Interviewer: A loop tryptophan sits beside two helices at this site on ArsD, the arsenical resistance operon repressor from Eubacteriaceae. Our binder is a nanobody, numbered sequentially along its chain.

The target: MAKIEIFEPELTCVDGVCQMGENADLARINDMVASFADDGWDIVRHNLTMDPSAFVENRTIGTLLVEKGNSVLPVTLVNGKIVKMREYPSALEFVKWFSGETN

The starting nanobody: EVQLVESGGGVVQPGGSLRLSCAASGFSIGSSIVYWYRQAAGIERELIASISKGGITDYVDSVKGRFTISRDNSENTMYLQMNSLRAEDTGLYYCAALHRVGGEYYQYWGQGTLVTVSS

The predicted pose of the binder on its target:
Amino acid sequence: MAKIEIFEPELTCVDGVCQMGENADLARINDMVASFADDGWDIVRHNLTMDPSAFVENRTIGTLLVEKGNSVLPVTLVNGKIVKMREYPSALEFVKWFSGETN
Amino acid sequence: EVQLVESGGGVVQPGGSLRLSCAASGFSIGSSIVYWYRQAAGIERELIASISKGGITDYVDSVKGRFTISRDNSENTMYLQMNSLRAEDTGLYYCAALHRVGGEYYQYWGQGTLVTVSS
């Protein structure tokens, strides 16, 4: 089963409403990821504000940020490999990765 | 025994509509991610539509606005409504499901139903 990790930009919170960098669609993305995680799919989110050690411990992410800057976030890894940058995955992309399309 | 059985395929003119059905037995469609693949001759199959357990739907760009995935948990059946059909939509359409039982994940496929769009 695929392990999905999403490395996310810093949070900005105003009056209880939080955004990740310039991404204004946070509620939809949170709901989508939460729905799949509630079904037992292996999704881990690392936010730069809340979990900075994850960004240091993952050499792929650390190198990427040094080379390209924080603007590449969000970055999605499937089994440790970068599959998407700058954008969150679509629901169809999650299903594709869960189904193991290369089988 | 688990089964997914597709129906509703056929021959239709460009611009026409078809509704595909996928009847499930042996598991609950309401506790699964369900989805449709299609496969044209000589091409690898393409994931075109999905609906999550929580009801989140998504589509490949080539069918957005024309195809609608839905499910009826009381009939244990999912559907694909296909409108404004084009010749490039011709192919075998398979339903599939990702189902969780006892902490294990299972993937099930149907046998496919043929859709032909020709004048």

How do they meet?

Designer: The nanobody's CDR3 and its CDR1 residue Ile33 lie against that tryptophan, the target's Trp41. CDR1, CDR2 and the framework cover the target helix carrying Leu92 and Val95, while CDR2 also reaches the one carrying Phe36 and Asp39. All structures and binding changes here are computed, not measured. This design is our first baseline.

Interviewer: Can you tell me whether Y105F/Q107R improves or worsens binding?

Designer: Neither; it is predicted to be neutral, so the baseline stays. In CDR3, Phe105 keeps touching target Met1 and Trp41 but, lacking a hydroxyl, loses the hydrogen bond to the target's Gly40 backbone. Arg107 adds hydrogen bonds to the target backbone at Ser99 and Gly100. The loss and gain may cancel.

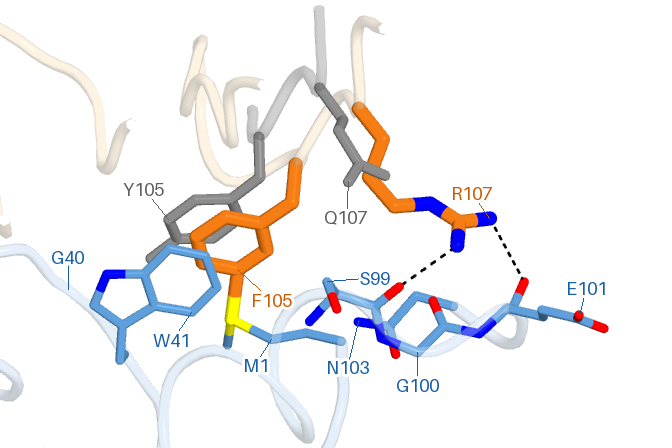
Y105F/Q107R near target Met1, Gly40, Trp41 and Ser99, with old side chains gray, new ones orange and target residues blue. Here and below, any dashes link polar atoms that lie close in one sampled model; the text goes by what most predictions agree on, which may be fewer bonds.

Interviewer: Real talk, is Y35F/S50F bad news for binding?

Designer: Yes, predicted binding suffers badly. In the baseline, Tyr35 of CDR1 and Ser50 of CDR2 both rest on target Val95. The variant cannot be placed reliably. A ring replacing the small serine may crowd that spot, though this trial doesn't separate the edits.

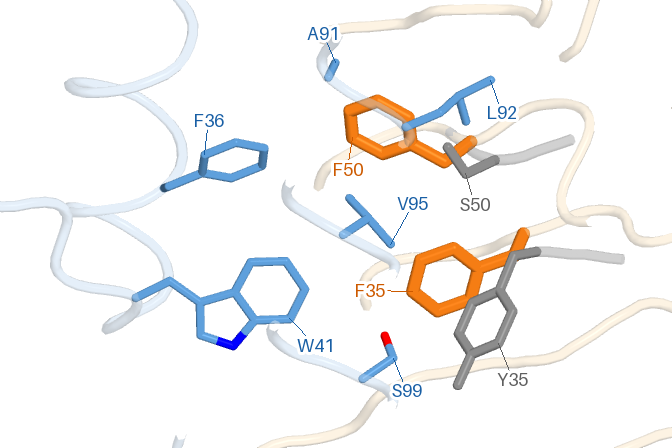
Y35F/S50F near target Ala91, Leu92 and Val95.

Interviewer: Would K53A be considered an affinity-maturing change?

Designer: Yes, computed affinity rises, and this becomes the baseline. Lys53 in CDR2 forms a salt bridge with target Asp39. Alanine gives that up but stays in contact, and the binder's Gly54 backbone gains a hydrogen bond to Asp39. A short side chain may let the loop settle into a bond worth more than a flexible lysine's charge pair.

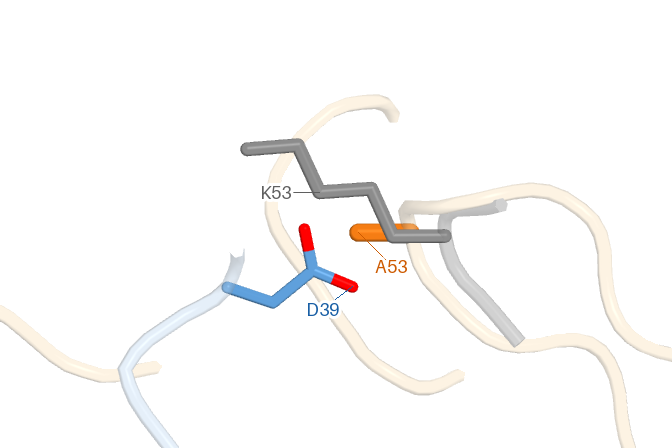
K53A beside target Asp39.

Interviewer: Would L98M/Y105E hurt the binder's grip?

Designer: No, it is expected to improve it, and both CDR3 edits join the baseline. Met98 keeps leucine's contacts with target Trp41, Phe98 and Ser99 and also reaches Val95. Glu105 stays against target Trp41 but loses tyrosine's contact with Met1 and hydrogen bond to Gly40. Nearby, binder Arg100 picks up target Trp41, and binder Gln107 bonds to the target's Ser99 backbone. Flexible methionine may fill the hydrophobic patch better, but the credit belongs to the pair.

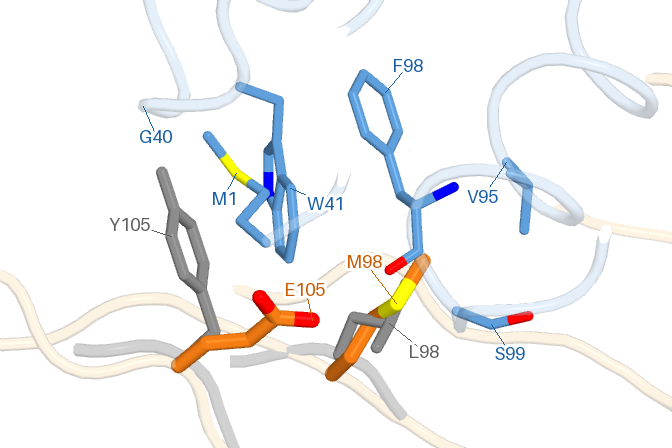
L98M/Y105E near target Met1, Trp41, Val95 and Phe98.

Interviewer: Classify the effect of S52D on affinity: enhancing, neutral or detrimental?

Designer: Strongly detrimental, by prediction. Ser52 in CDR2 only grazes target Ser35, Phe36 and Asp39, and with aspartate no dependable complex emerges. A negative charge so close to Asp39 is plausibly repelled, and space may be tight too.

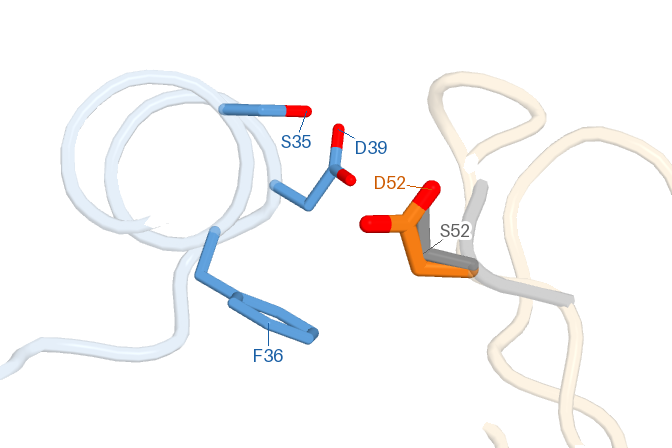
S52D laid onto the baseline pose, near target Ser35, Phe36 and Asp39.

Interviewer: Explain how T57I/R100L changes binding.

Designer: It boosts predicted binding, so both edits enter the baseline. In CDR3, Arg100 touches target Met1 and Trp41 and hydrogen-bonds to the Gly40 backbone. Leu100 loses the bond but lies against all three, and a nonpolar side chain probably suits that greasy surface. Position 57 in CDR2 has no lasting target contact before or after, though an indirect contribution is possible.

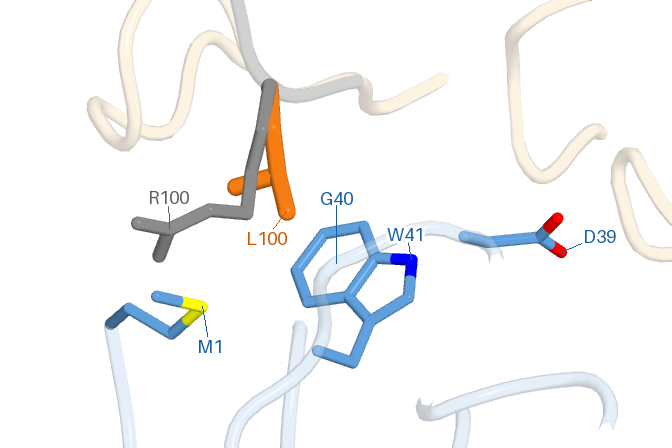
R100L near target Met1, Gly40 and Trp41.

Interviewer: Does Y35L improve or worsen binding?

Designer: Neither; it looks neutral in the prediction, and the baseline keeps tyrosine. Leucine covers target Val95 too, so the ring seems dispensable. Binder Ile33 trades target Phe36 for Phe98, and the framework's Arg45 loses its salt bridge to target Glu101, with no evident net cost.

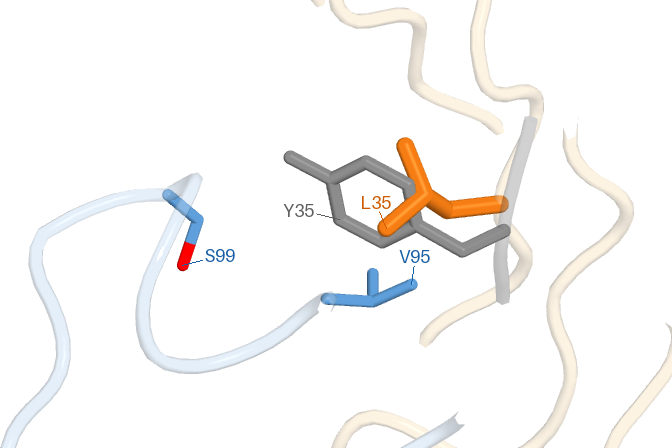
Y35L near target Val95 and Ser99.

Interviewer: Is S50L/E105Y bad news for binding?

Designer: Yes, modelled binding suffers. Leu50 extends from target Val95 to Ala91 and Leu92, and Tyr105 touches target Met1 as well as Trp41. However, binder Gln107 loses its hydrogen bond to the target's Ser99 backbone. The contacts mostly grow, so they don't readily explain the drop.

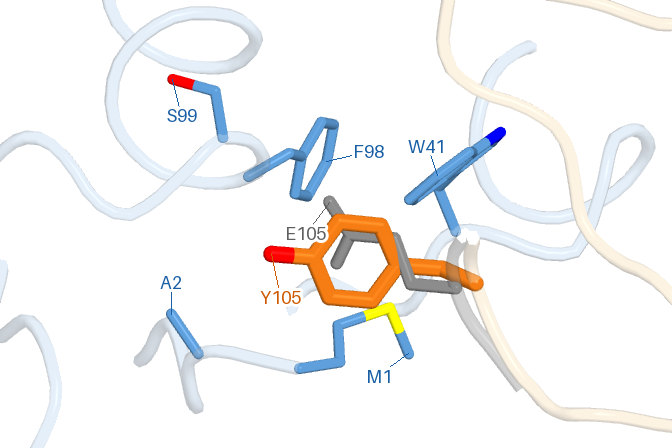
E105Y near target Met1, Trp41 and Ser99.

Interviewer: Would S52K count as affinity-maturing?

Designer: No, it sharply erodes predicted affinity. The baseline's Ser52 sits against target Phe36, while the lysine variant has no trustworthy placement. Since both charges fare badly here, I infer that this spot lacks room or tolerates buried charge poorly.

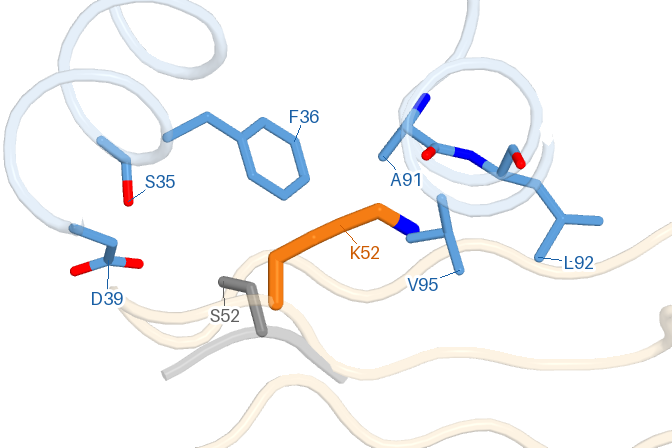
S52K laid onto the baseline pose, near target Ser35, Phe36 and Asp39.

Interviewer: Would M98V/L100R hurt the grip on the target?

Designer: Yes, it is predicted to weaken it. Of methionine's target partners, Trp41, Val95, Phe98 and Ser99, the shorter Val98 keeps only Trp41. Arg100 regains its hydrogen bond to target Gly40 in place of leucine's packing there. Both edits thin the nonpolar cover around the tryptophan, which may be the cost.

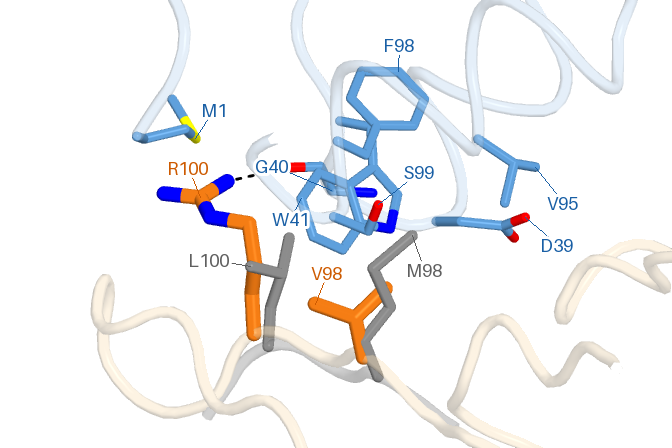
M98V/L100R near target Gly40, Trp41, Val95 and Phe98.

Interviewer: How would you classify I33V/M98D: enhancing, neutral or detrimental?

Designer: Severely detrimental to computed affinity. In the baseline, Ile33 and Met98 share target Trp41 and Val95; the variant's position is uncertain. Aspartate would push a charge into that hydrophobic patch just as valine shortens its neighbour, and either could contribute.

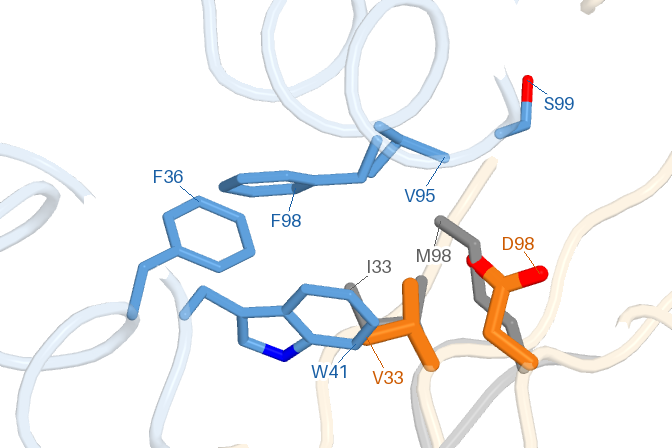
I33V/M98D laid onto the baseline pose, near target Phe36, Trp41 and Val95.

Interviewer: Briefly, how does Y35T/S50L change binding?

Designer: It leaves predicted binding about as is, and the baseline stands. Thr35 only skims target Val95, while Leu50 spreads from Val95 onto Ala91 and Leu92. The binder's Arg45 salt bridge and Gln107 hydrogen bond drop out. Shrinking position 35 may make room for leucine, but the earlier S50L trial also carries E105Y, so the comparison is loose.

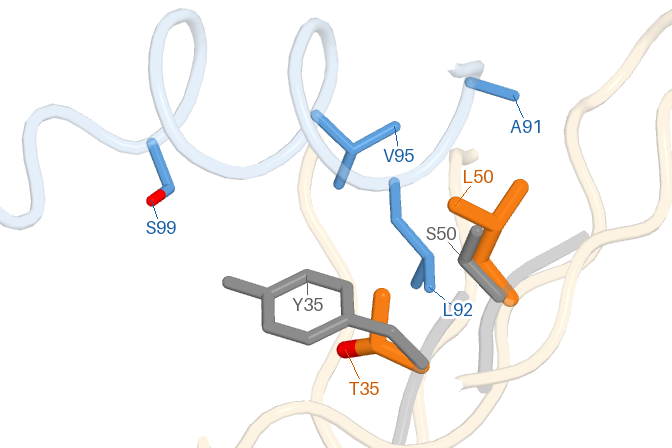
Y35T/S50L near target Ala91, Leu92 and Val95.

Interviewer: Can you tell me whether S50T/G103P improves or worsens binding?

Designer: It worsens it, in the prediction. Thr50 touches target Leu92 as well as Val95. In CDR3, Gly103 brushes target Met1, whereas proline makes no persistent contact. Binder Val101 gains target Met1 and Gly40, but binder Leu100, Glu105 and Gln107 lose their packing against Gly40, Trp41 and Ser99 respectively. Rigid proline may reshape the loop, though threonine could share the blame.

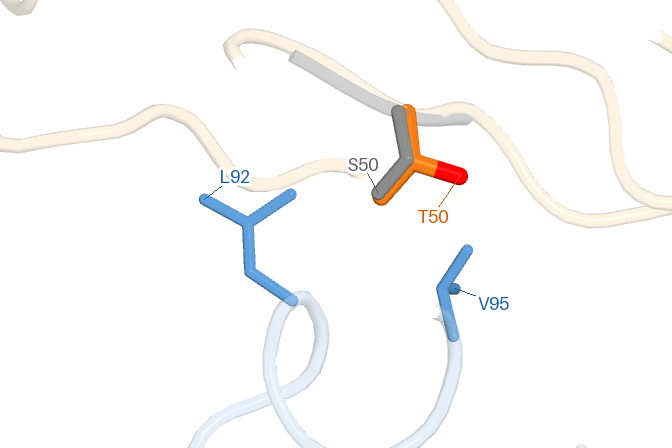
S50T near target Leu92 and Val95.

Interviewer: Real talk, is A53G bad news?

Designer: No, it's neutral news for predicted binding, and the baseline keeps alanine. Both residues only just reach target Asp39, and binder Glu105 gains a contact with target Met1. This suggests that the benefit of K53A comes from removing lysine more than from alanine's methyl group.

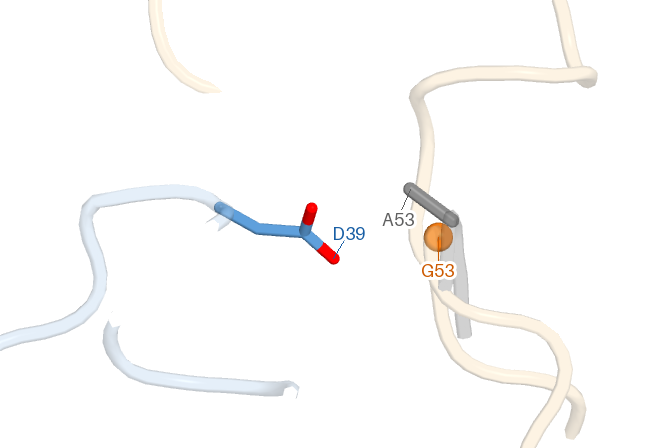
A53G beside target Asp39.

Interviewer: Would D58F/E105Y be considered affinity-maturing?

Designer: No, computed affinity falls steeply, and no credible bound arrangement appears. In the baseline, Glu105 leans on target Trp41, while Asp58 in CDR2 hydrogen-bonds to target Ser90 and the backbone of Ala91 and Leu92. That is the start of a helix, where free backbone NH groups welcome a carboxylate. Phenylalanine cannot make those bonds, a likely cause that this trial doesn't isolate.

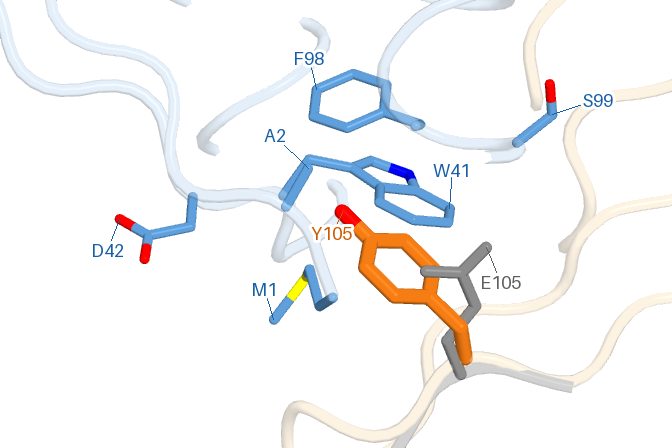
E105Y laid onto the baseline pose, near target Met1, Trp41 and Phe98.

Interviewer: Would S50I/D58L hurt the binder's grip?

Designer: Yes, it is expected to weaken it greatly, leaving the complex unresolved. Isoleucine adds branched bulk where Ser50 meets target Val95. Leucine roughly matches Asp58 in shape but cannot hydrogen-bond to the start of the target helix. Both changes could matter.

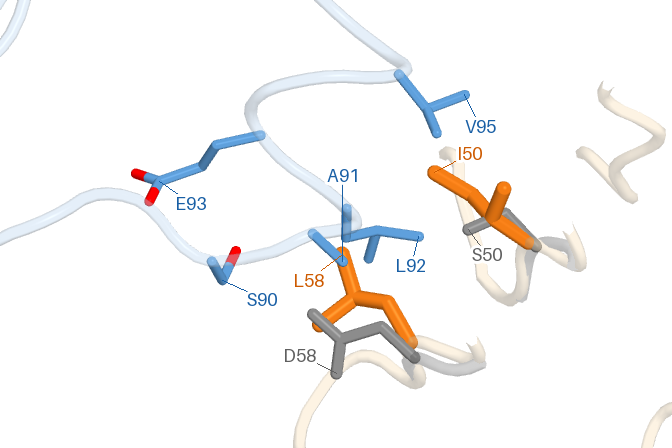
S50I/D58L laid onto the baseline pose, near target Ser90, Ala91, Leu92 and Val95.

Interviewer: Classify H99Y/L100V: enhancing, neutral or detrimental?

Designer: Highly detrimental, as modelled. In the baseline's CDR3, His99 lightly touches target Trp41, and Leu100 covers Met1, Gly40 and Trp41. The variant sits differently, with Val100 on target Leu48 and Pro52, and Tyr99 grazing Val56. The edited loop may no longer fit the tryptophan patch.

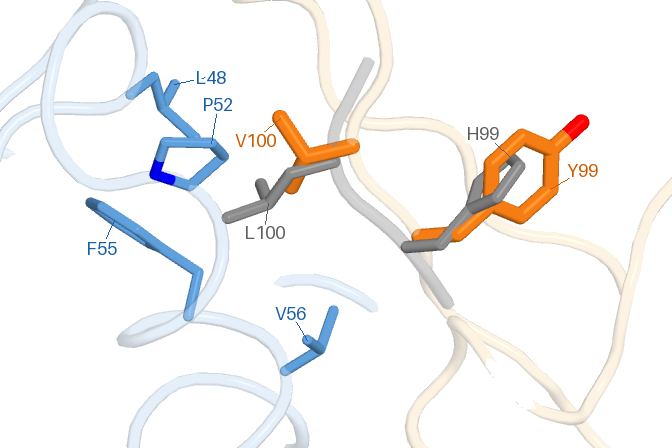
H99Y/L100V near target Leu48, Pro52 and Val56, with the baseline binder laid onto the variant's pose.

Interviewer: How does D58L/L100W change binding?

Designer: It erodes predicted binding heavily, with no reliable placement. Leu58 cannot replace aspartate's bonds to target Ser90, Ala91 and Leu92, and tryptophan may be too large for Leu100's place beside target Trp41. Every trial removing Asp58 fares this badly, which implicates it, although each includes a second edit.

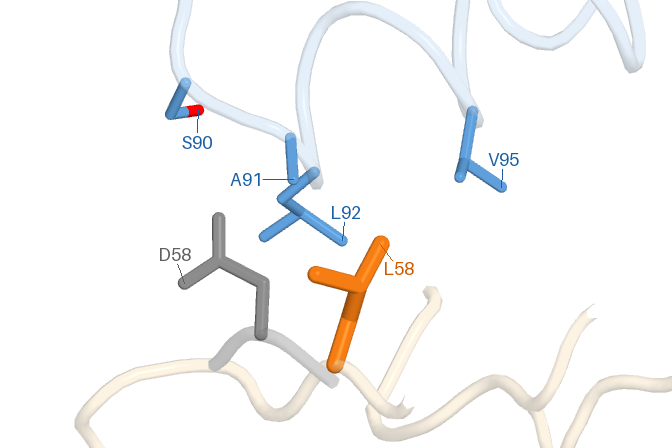
D58L near target Ser90, Ala91 and Leu92.

Interviewer: Which design ranks best overall?

Designer: The one carrying K53A/T57I/L98M/R100L/Y105E. It is predicted to bind far better than the start, with a confidently modelled interface.

Its sequence: EVQLVESGGGVVQPGGSLRLSCAASGFSIGSSIVYWYRQAAGIERELIASISAGGIIDYVDSVKGRFTISRDNSENTMYLQMNSLRAEDTGLYYCAAMHLVGGEEYQYWGQGTLVTVSS

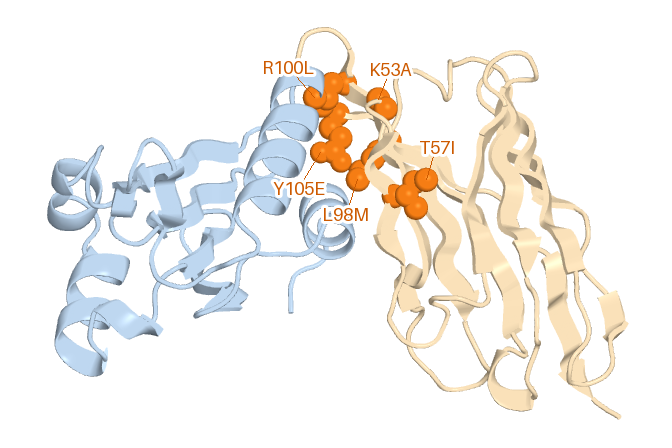
The whole final complex, with the target pale blue, the binder pale orange and side chains that differ from the start as orange spheres.

Interviewer: So what does this target want from a binder?

Designer: The predictions favor nonpolar cover around target Trp41 and Val95, supplied by the binder's Ile33, Leu47, Met98 and Leu100, with tyrosine or leucine at 35. They favor polar anchors around that patch, chiefly binder Asp58 at the start of the target helix, along with the Gly54 backbone against target Asp39. In CDR2 they favor small residues: serine at 52, alanine or glycine at 53, and serine at 50, where no variant with a larger residue comes out ahead.

They argue against either charge at binder position 52 and lysine at 53. Less directly, through paired edits, they also disfavor replacing Asp58 with a hydrophobic residue, putting a short or charged side chain at 98, and stiffening CDR3 with proline at 103.